Engineer: An arginine on a helix of Campylobacter hominis adenylate kinase stands out at this site, with two tyrosines and a methionine of a 63-residue minibinder gathered around it.

The target sequence is: MKNLFLIIGAPGSGKTTDAGCIAQMNQSVAHYSTGDLLRAEVAKDSELGKKIDKIISGGNLVPLEIVINTITSAIHACEKDFIIIDGYPRSVEQMTELDKVLANEYDINLSAVIEVNVSEEVAKERVLGRARGADDNEEVFYNRMKVFVEPIEEIRKFYNEKGIFHSINGERTIEEIVTDINAIIVKKIVQG

The starting binder is: MSNYKELEALKEEIKILLENGEKEKAREVYEKIRGSPALMHYFYFMYDDKADEFINYVEEQLQ

Predicted complex (target, then binder):
């Protein structure tokens, strides 16, 4: 039985760092970002990796089936029983497809979905900070924020209705944030 | 040819140049990334938070 945790958050939320800290603190927990998995495939120079590289280089989005298959393959290949994926889902379609896949994957349990919350203002400061020299950076930030914001209410609602959604204040120190996330995850490890 | 391989090579070159105190050379290489919409799209999509971390690190070092 694999126990899956999803960590989501806006650009600048610190979600990837937070997830990495949890995996370092718990030997039974593995962490992957969606980007890490896609880059690992590209780095292999596999046929799939070359396809991913070409699609993204062409300015396109990676097809949904490639992303979901990459994630599920990583979960099945992982030696550890507790897996954190950060940065998924990023759309209602991704959420719905994962739910469909998990209905047929009896060895994977989605244990919790955790959102690391930050205001747009704090996210902007963390992402753009000392990079103010280029106006294009602001436009890119707002486009990335829009992609996060568009699906988020529907994602929150879906996982709240399943009783597995948690919201964590991301406008605190890394130690405070990681402590709260760790409490959620460790509870699931103990209940086994 | 491969944006992944090009981006990884440029990132490593920038880090080495910064470690050696060669800020102007590092800036020139960094501008190859920032001046390319294709590489920037690839960087944000494939690296997400790690792209933000790298950009902020480099921008701070180049001050």
């Amino acid at each position: 039985m694999k126990n899956l945790f999803l960590i989501i958050g806006a650009p600048g939320s610190g979600k990837t760092t937070d997830a990495g800290c949890i995996a370092q603190m718990n030997q039974s927990v593995a962490h992957y970002s969606t980007g890490d998995l896609l880059r690992a495939e590209v780095a292999k120079d596999s046929e799939l990796g070359k396809k991913i590289d070409k699609i993204i280089s062409g300015g396109n989005l990676v097809p949904l089936e490639i992303v979901i298959n990459t994630i599920t393959s990583a979960i099945h290949a992982c030696e550890k029983d507790f897996i954190i994926i950060d940065g998924y889902p990023r759309s209602v379609e991704q959420m719905t497809e994962l739910d469909k896949v998990l209905a047929n994957e009896y060895d994977i349990n989605l244990s919790a979905v955790i959102e690391v919350n930050v205001s747009e203002e704090v996210a902007k400061e963390r992402v753009l900070g000392r990079a103010r020299g280029a106006d294009d950076n602001e436009e890119v930030f707002y486009n990335r924020m829009k992609v996060f914001v568009e699906p988020i209410e529907e994602i929150r609602k879906f996982y709240n209705e399943k009783g597995i959604f948690h919201s964590i204040n991301g406008e605190r120190t890394i130690e405070e944030i990681v402590t709260d996330i760790n409490a959620i995850i460790v509870k699931k490890i103990v209940q086994g | 040819m491969s944006n992944y391989k090009e981006l990884e090579a440029l990132k490593e070159e920038i880090k080495i140049l910064l470690e050696n105190g060669e800020k102007e050379k590092a800036r020139e290489v960094y501008e190859k990334i920032r001046g390319s919409p294709a590489l920037m799209h690839y960087f944000y999509f494939m690296y997400d938070d790690k792209a933000d971390e790298f950009i902020n690190y480099v921008e701070e070092q180049l001050q």

How do they fit together?

Analyst: Every structure and binding effect here is predicted by computation, and none is measured in a laboratory. That arginine is target R39, flanked by binder Y4, M46 and Y47. The binder's third helix lies against target I56, while binder D48, D49 and D52 pair with a basic cluster of target K15, R90 and R144. Each round starts from the best design so far, the baseline.

Engineer: What does the replacement E60R do? Binder E60, on helix 4, has no lasting target contact.

Analyst: Predicted affinity is about the same, so the baseline stays. The arginine finds no steady partner either, which probably explains why reversing the charge matters little.

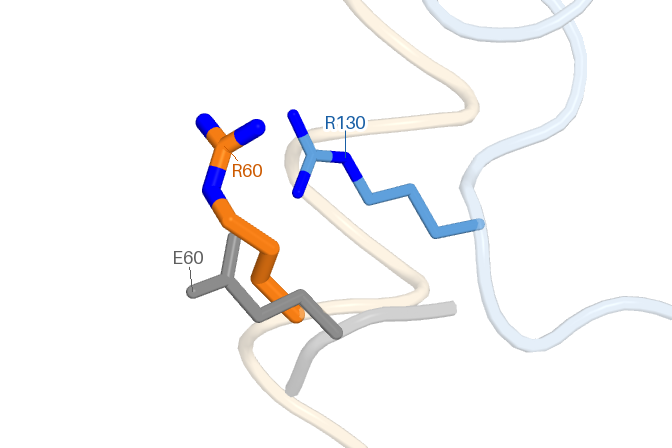
E60R is shown with target R130, with the old side chain gray, the new one orange and the target blue. Each close-up shows one of several predicted models, with close polar atoms joined by dashes; only those that persist from model to model count as bonds in the text.

Engineer: What about Y4F, M46Y and D49V together? Y4 rests on target R39, V42 and A43, M46 on L38, R39 and I56, and D49 bonds to K15 and T16.

Analyst: They are expected to hurt badly and are dropped. The variant has no reliable pose, so its contacts are unknown. Valine cannot keep the salt bridge to target K15, but any of the three could be responsible.

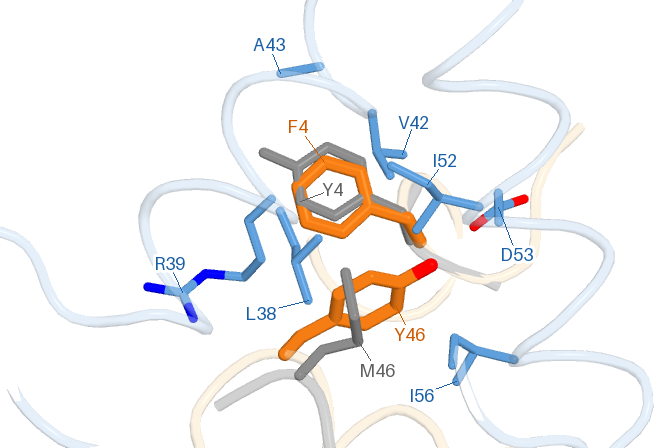
M46Y and Y4F are overlaid on the earlier pose, near target L38, R39, V42, A43 and I56.

Engineer: And D52W? This helix 4 aspartate lies against target V127 and forms a salt bridge with R144.

Analyst: The modelled interface deteriorates. Tryptophan reaches target V127, V140 and F141, but the salt bridge goes, as do binder D49's hydrogen bonds to target T16. The added hydrophobic contact apparently cannot repay those polar losses. D52 stays.

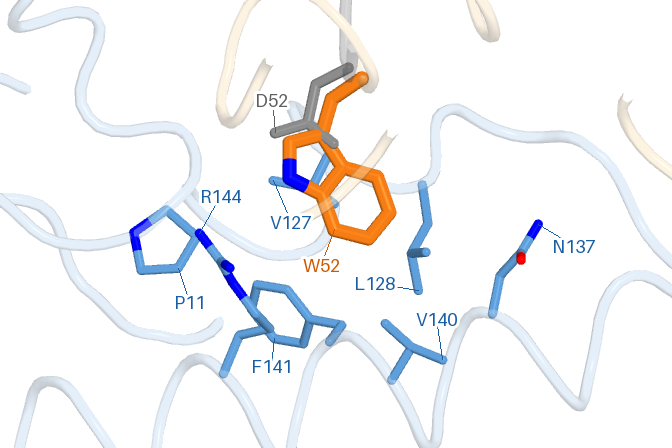
D52W is shown among target V127, V140, F141 and R144.

Engineer: Take Y42F, D52E and E59A. Y42 leans on target I56 and hydrogen-bonds to D53, D52 pairs with R144, and E59 grazes R130 and A131.

Analyst: Predicted affinity is far lower, so none is kept. F42 retains the packing without the hydrogen bond, and A59 only brushes target A131. E52 trades target R144 for the backbone of G12, while binder D49 loses its salt bridge to K15. Disruption of these polar contacts is a plausible cause, though no replacement is isolated.

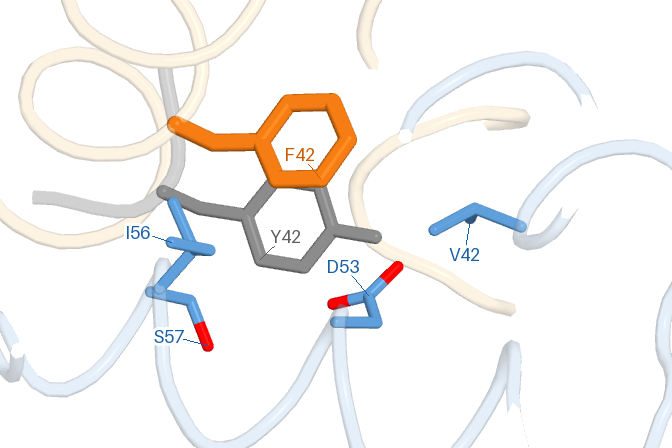
Y42F appears beside target V42, D53, I56 and S57.

Engineer: How does R34K fare? The arginine, on helix 2, hydrogen-bonds to target N137.

Analyst: The modelled interaction holds level, and R34 remains. Lysine loses that bond and sits near the like charge of target R132, suggesting that this contact contributes little.

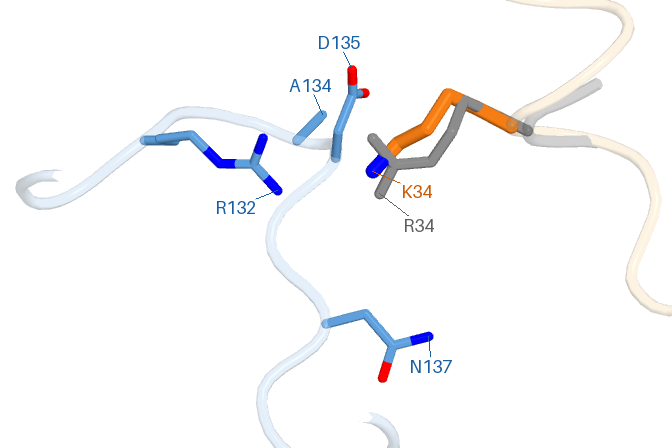
R34K is drawn with target R132, A134, D135 and N137.

Engineer: And Q63Y, at the binder's C-terminus, where glutamine just brushes target R130?

Analyst: No real change is predicted, and the baseline stands. Tyrosine makes no stable target contact, so its ring presumably has nothing to add.

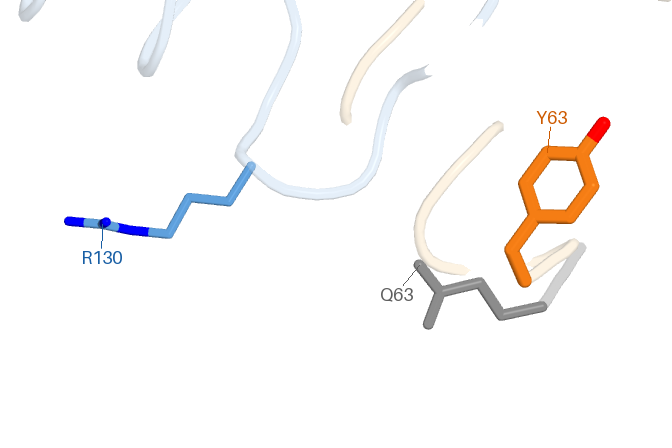
Q63Y is shown with target R130.

Engineer: What happens with N3T? On helix 1, N3 touches target S57 and hydrogen-bonds to it.

Analyst: It is predicted to stabilize the complex and enters the baseline. Threonine keeps a hydrogen bond to target S57 and adds one from its backbone to D53. The compact, branched side chain may seat the start of the helix more favorably.

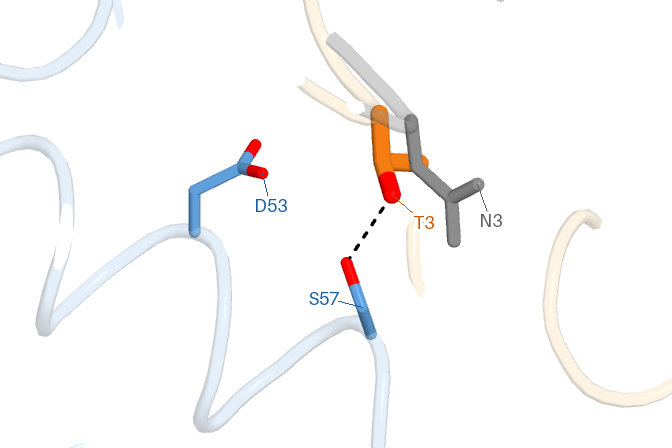
N3T appears next to target D53 and S57.

Engineer: Consider Y44F, E53I and E59Q. Y44 lies on target V140 and R144, E53 hydrogen-bonds to T17, and E59 now rests on A131.

Analyst: Predicted affinity hardly moves, leaving the baseline as it is. F44 keeps the same packing, I53 only grazes target T17, and Q59 skims L128, A131 and N137. The tyrosine hydroxyl and the T17 bond look dispensable, unless opposing effects cancel.

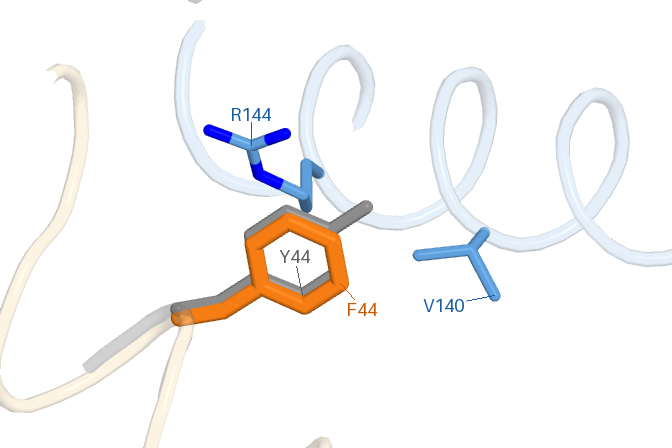
Y44F is shown against target V140 and R144.

Engineer: What of K5F, M46Q and E59F? K5 pairs with target D45, M46 nestles among L38, R39, I52 and I56, and E59 meets A131.

Analyst: The modelled interaction gets weaker, and the set is discarded. The pose shifts, with F5 on target A43 and D45, and F59 along R130 to R132. Q46 hydrogen-bonds to target R39 and R90 but gives up methionine's packing. A polar amide probably suits that largely hydrophobic pocket poorly, although the phenylalanines may share the blame.

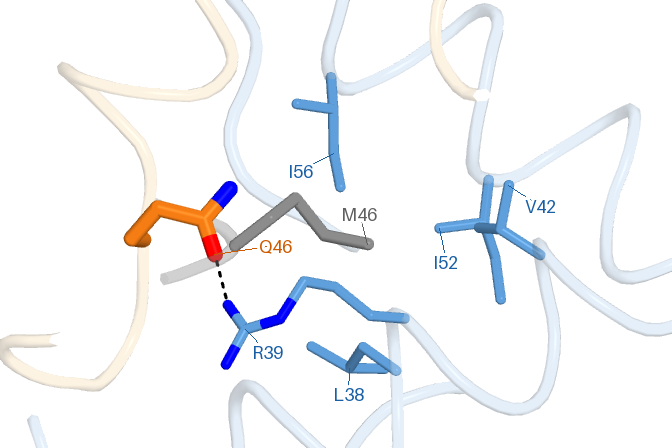
M46Q is drawn among target L38, R39, V42, I52 and I56.

Engineer: How about A9N, F45V and N56Q? A9 has no steady partner, F45 on helix 3 covers target I56, L61 and V62, and binder N56 bonds to the backbone of target R126.

Analyst: The modelled interface improves, and all three join the baseline. N9 remains unengaged, V45 touches only target I56, and Q56 scarcely reaches R126. Binder K5 loses its salt bridge, while H41 gains a hydrogen bond to the backbone of target G59. A smaller residue at 45 may let helix 3 settle against that loop, but the credit cannot be assigned.

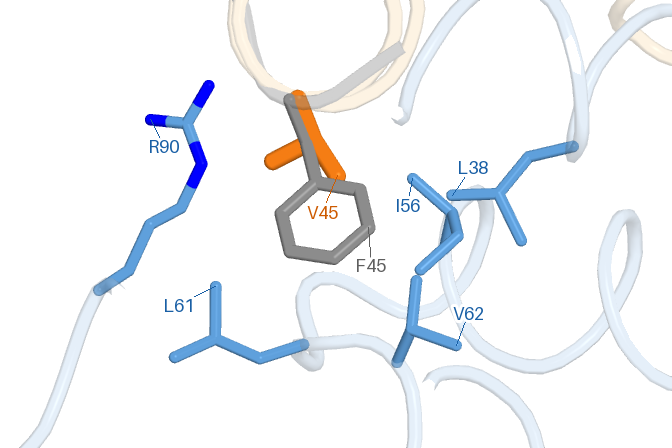
F45V appears with target L38, I56, L61, V62 and R90.

Engineer: What does M46Y do alone? Methionine still contacts target L38, R39, I52 and I56.

Analyst: It is predicted to destabilize the complex severely, so M46 stays. Tyrosine lies on target R39, V42 and I56 and misses L38 and I52. The bonds from binder T3 to S57 and H41 to G59 also vanish. A rigid ring probably cannot follow the flexible methionine into the pocket, whose packing glutamine also fails to reproduce.

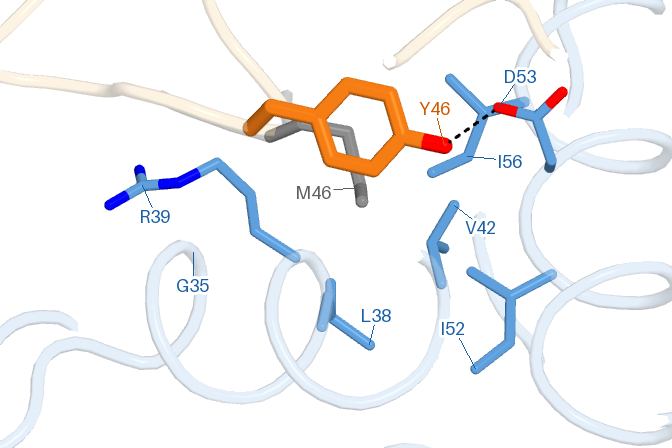
M46Y is shown among target L38, R39, V42, I52 and I56.

Engineer: And M1Q, I14T and K50E? M1 and I14 lack steady target contacts, while K50, on helix 4, pairs with target D36 near the positive R39.

Analyst: The computed effect is neutral, and nothing carries forward. Q1 and T14 stay unengaged. E50 pairs with target R39 but sits near D36, so it likely swaps one mix of attraction and repulsion for another.

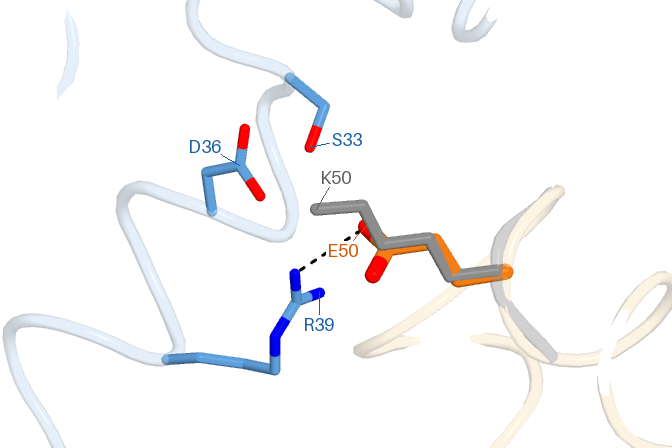
K50E is drawn with target S33, D36 and R39.

Engineer: What about E53F, where the binder's glutamate hydrogen-bonds to target T17?

Analyst: It is expected neither to help nor to hurt, and E53 remains. Like isoleucine earlier, phenylalanine only skims target T17, again suggesting that the bond is worth little.

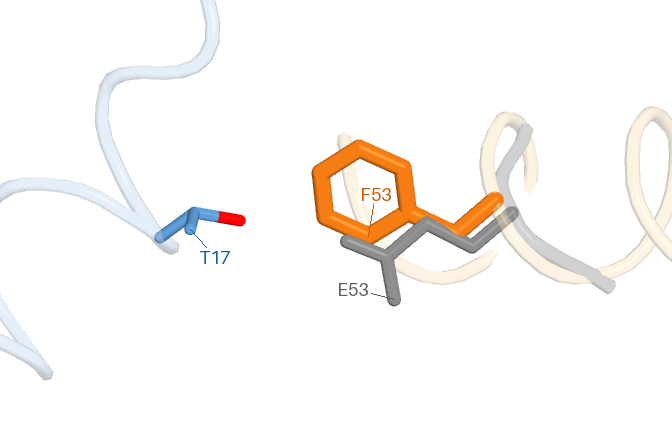
E53F appears beside target T17.

Engineer: This round has V45Y, Q56N and E60S. V45 touches target I56, Q56 grazes R126, and E60 has no regular partner.

Analyst: Predicted affinity is lower, and the baseline holds. Y45 spreads over target I56, L61 and V62 and bonds to V62's backbone, N56 bonds to the backbones of R126 and V127, and S60 stays free. However, binder H41 loses its bond to G59, and M46 leaves I52. Bulk at 45 may displace helix 3, though binder position 56 again changes alongside it.

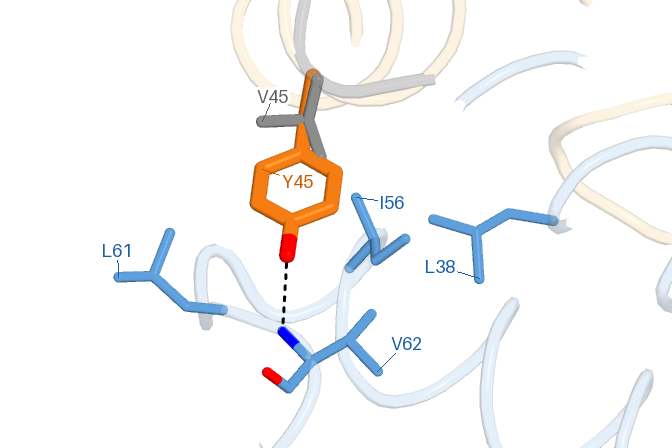
V45Y is shown with target L38, I56, L61 and V62.

Engineer: And S2T? The serine, just before helix 1, lightly touches target D53.

Analyst: The modelled interaction is about as strong as before, so S2 stays. Threonine rests on target V42 and D53, but that contact is perhaps too peripheral to matter.

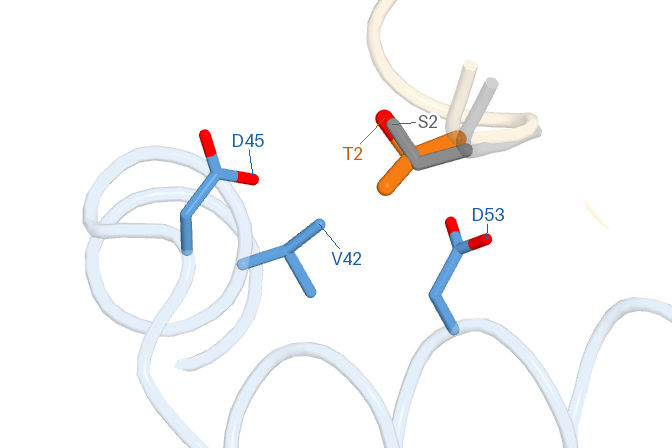
S2T is drawn near target V42, D45 and D53.

Engineer: How do R34K, K50E and Q56L combine? R34 bonds to target N137, K50 pairs with D36, and Q56 brushes R126.

Analyst: They leave predicted affinity essentially unchanged and are not adopted. K34 keeps the bond to target N137 this time, E50 again switches to R39, and L56 skims R126 through G129. These positions seem tolerant of such exchanges.

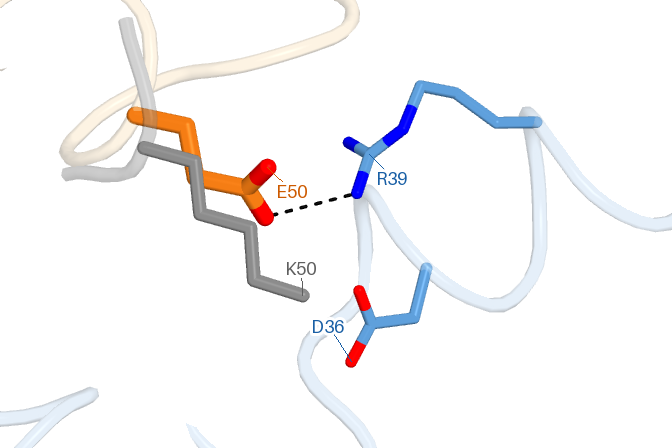
K50E appears with target D36 and R39.

Engineer: What follows from T3H, Y44W and E59W? T3 bonds to target D53 and S57, Y44 lies on V140 and R144, and E59 now has no steady contact.

Analyst: The combination is expected to hurt and is set aside. H3 touches target S57 but loses threonine's hydrogen bonds. W44 keeps tyrosine's partners, and W59 lies on target R130 and bonds to its backbone. The loss at position 3 is a reasonable suspect, though the bulky tryptophans may contribute.

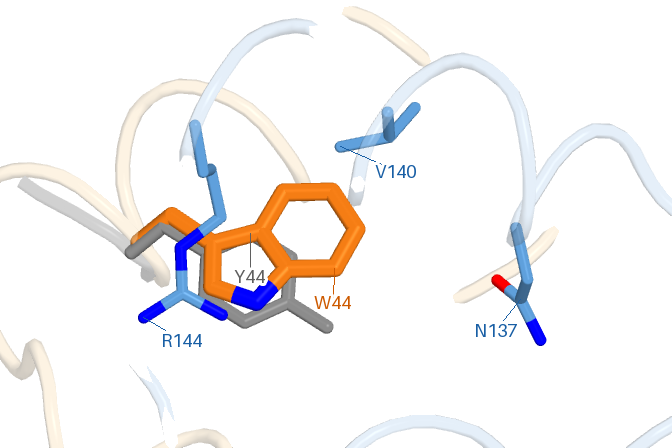
Y44W is shown beside target N137, V140 and R144.

Engineer: And T3D, H41T and E53T? T3 bonds to target D53 and S57, and binder E53 to T17. H41 rests on target I56 and G59 and bonds to the backbones of G59 and N60.

Analyst: The modelled interface deteriorates sharply, so the baseline stays. D3 keeps a bond to target S57 but not to D53, T41 and T53 have no steady contacts, and binder M46 slips off I52. Since binder position 53 tolerates other replacements, the likelier causes are the loss of histidine's hold on the loop and an acid placed near target D53.

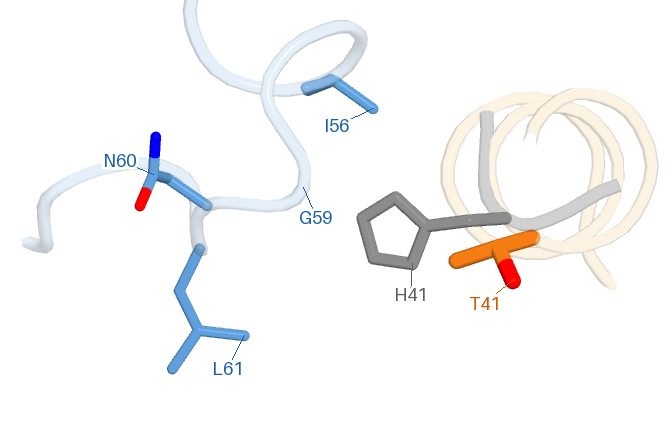
H41T is drawn with target I56, G59, N60 and L61.

Engineer: Which design comes out best overall?

Analyst: The one carrying N3T, A9N, F45V and N56Q. Its predicted affinity is far higher than the starting binder's, and its interface is modelled with confidence.

Its sequence is: MSTYKELENLKEEIKILLENGEKEKAREVYEKIRGSPALMHYFYVMYDDKADEFIQYVEEQLQ

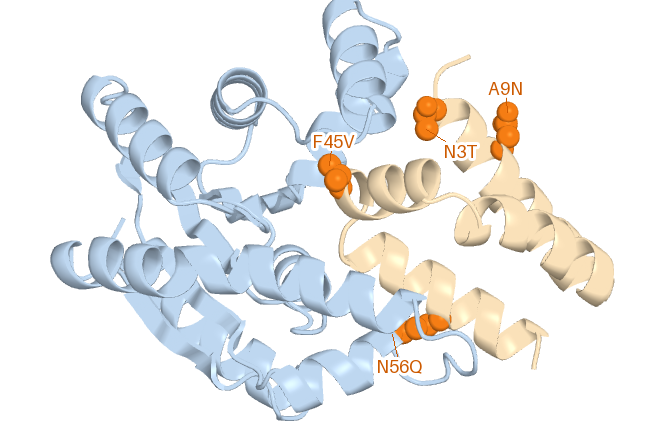
The whole final complex shows the target in pale blue and the binder in pale orange, with side chains that differ from the start as orange spheres.

Engineer: So what does this target want from a binder?

Analyst: The predictions favor a flexible hydrophobic methionine at binder position 46, reaching target L38, I52 and I56 beside R39, and threonine at 3, bonding to target D53 and S57. They also favor aspartate at 52, paired with target R144. Single replacements support all three.

Combined replacements suggest, less firmly, histidine at 41 for the target's G59 loop, a small side chain at 45 and tyrosine at 42. The modelled contacts also support keeping binder Y4 and Y47 around target R39, and the acids D48 and D49 at target K15.

Binder positions 2, 34, 50, 53, 60 and 63 appear permissive. The predictions argue against tyrosine or a polar amide at 46, large rings at 45, and anything at 52 that gives up the salt bridge. On this surface, a larger side chain can gain contacts of its own while costing its neighbors theirs.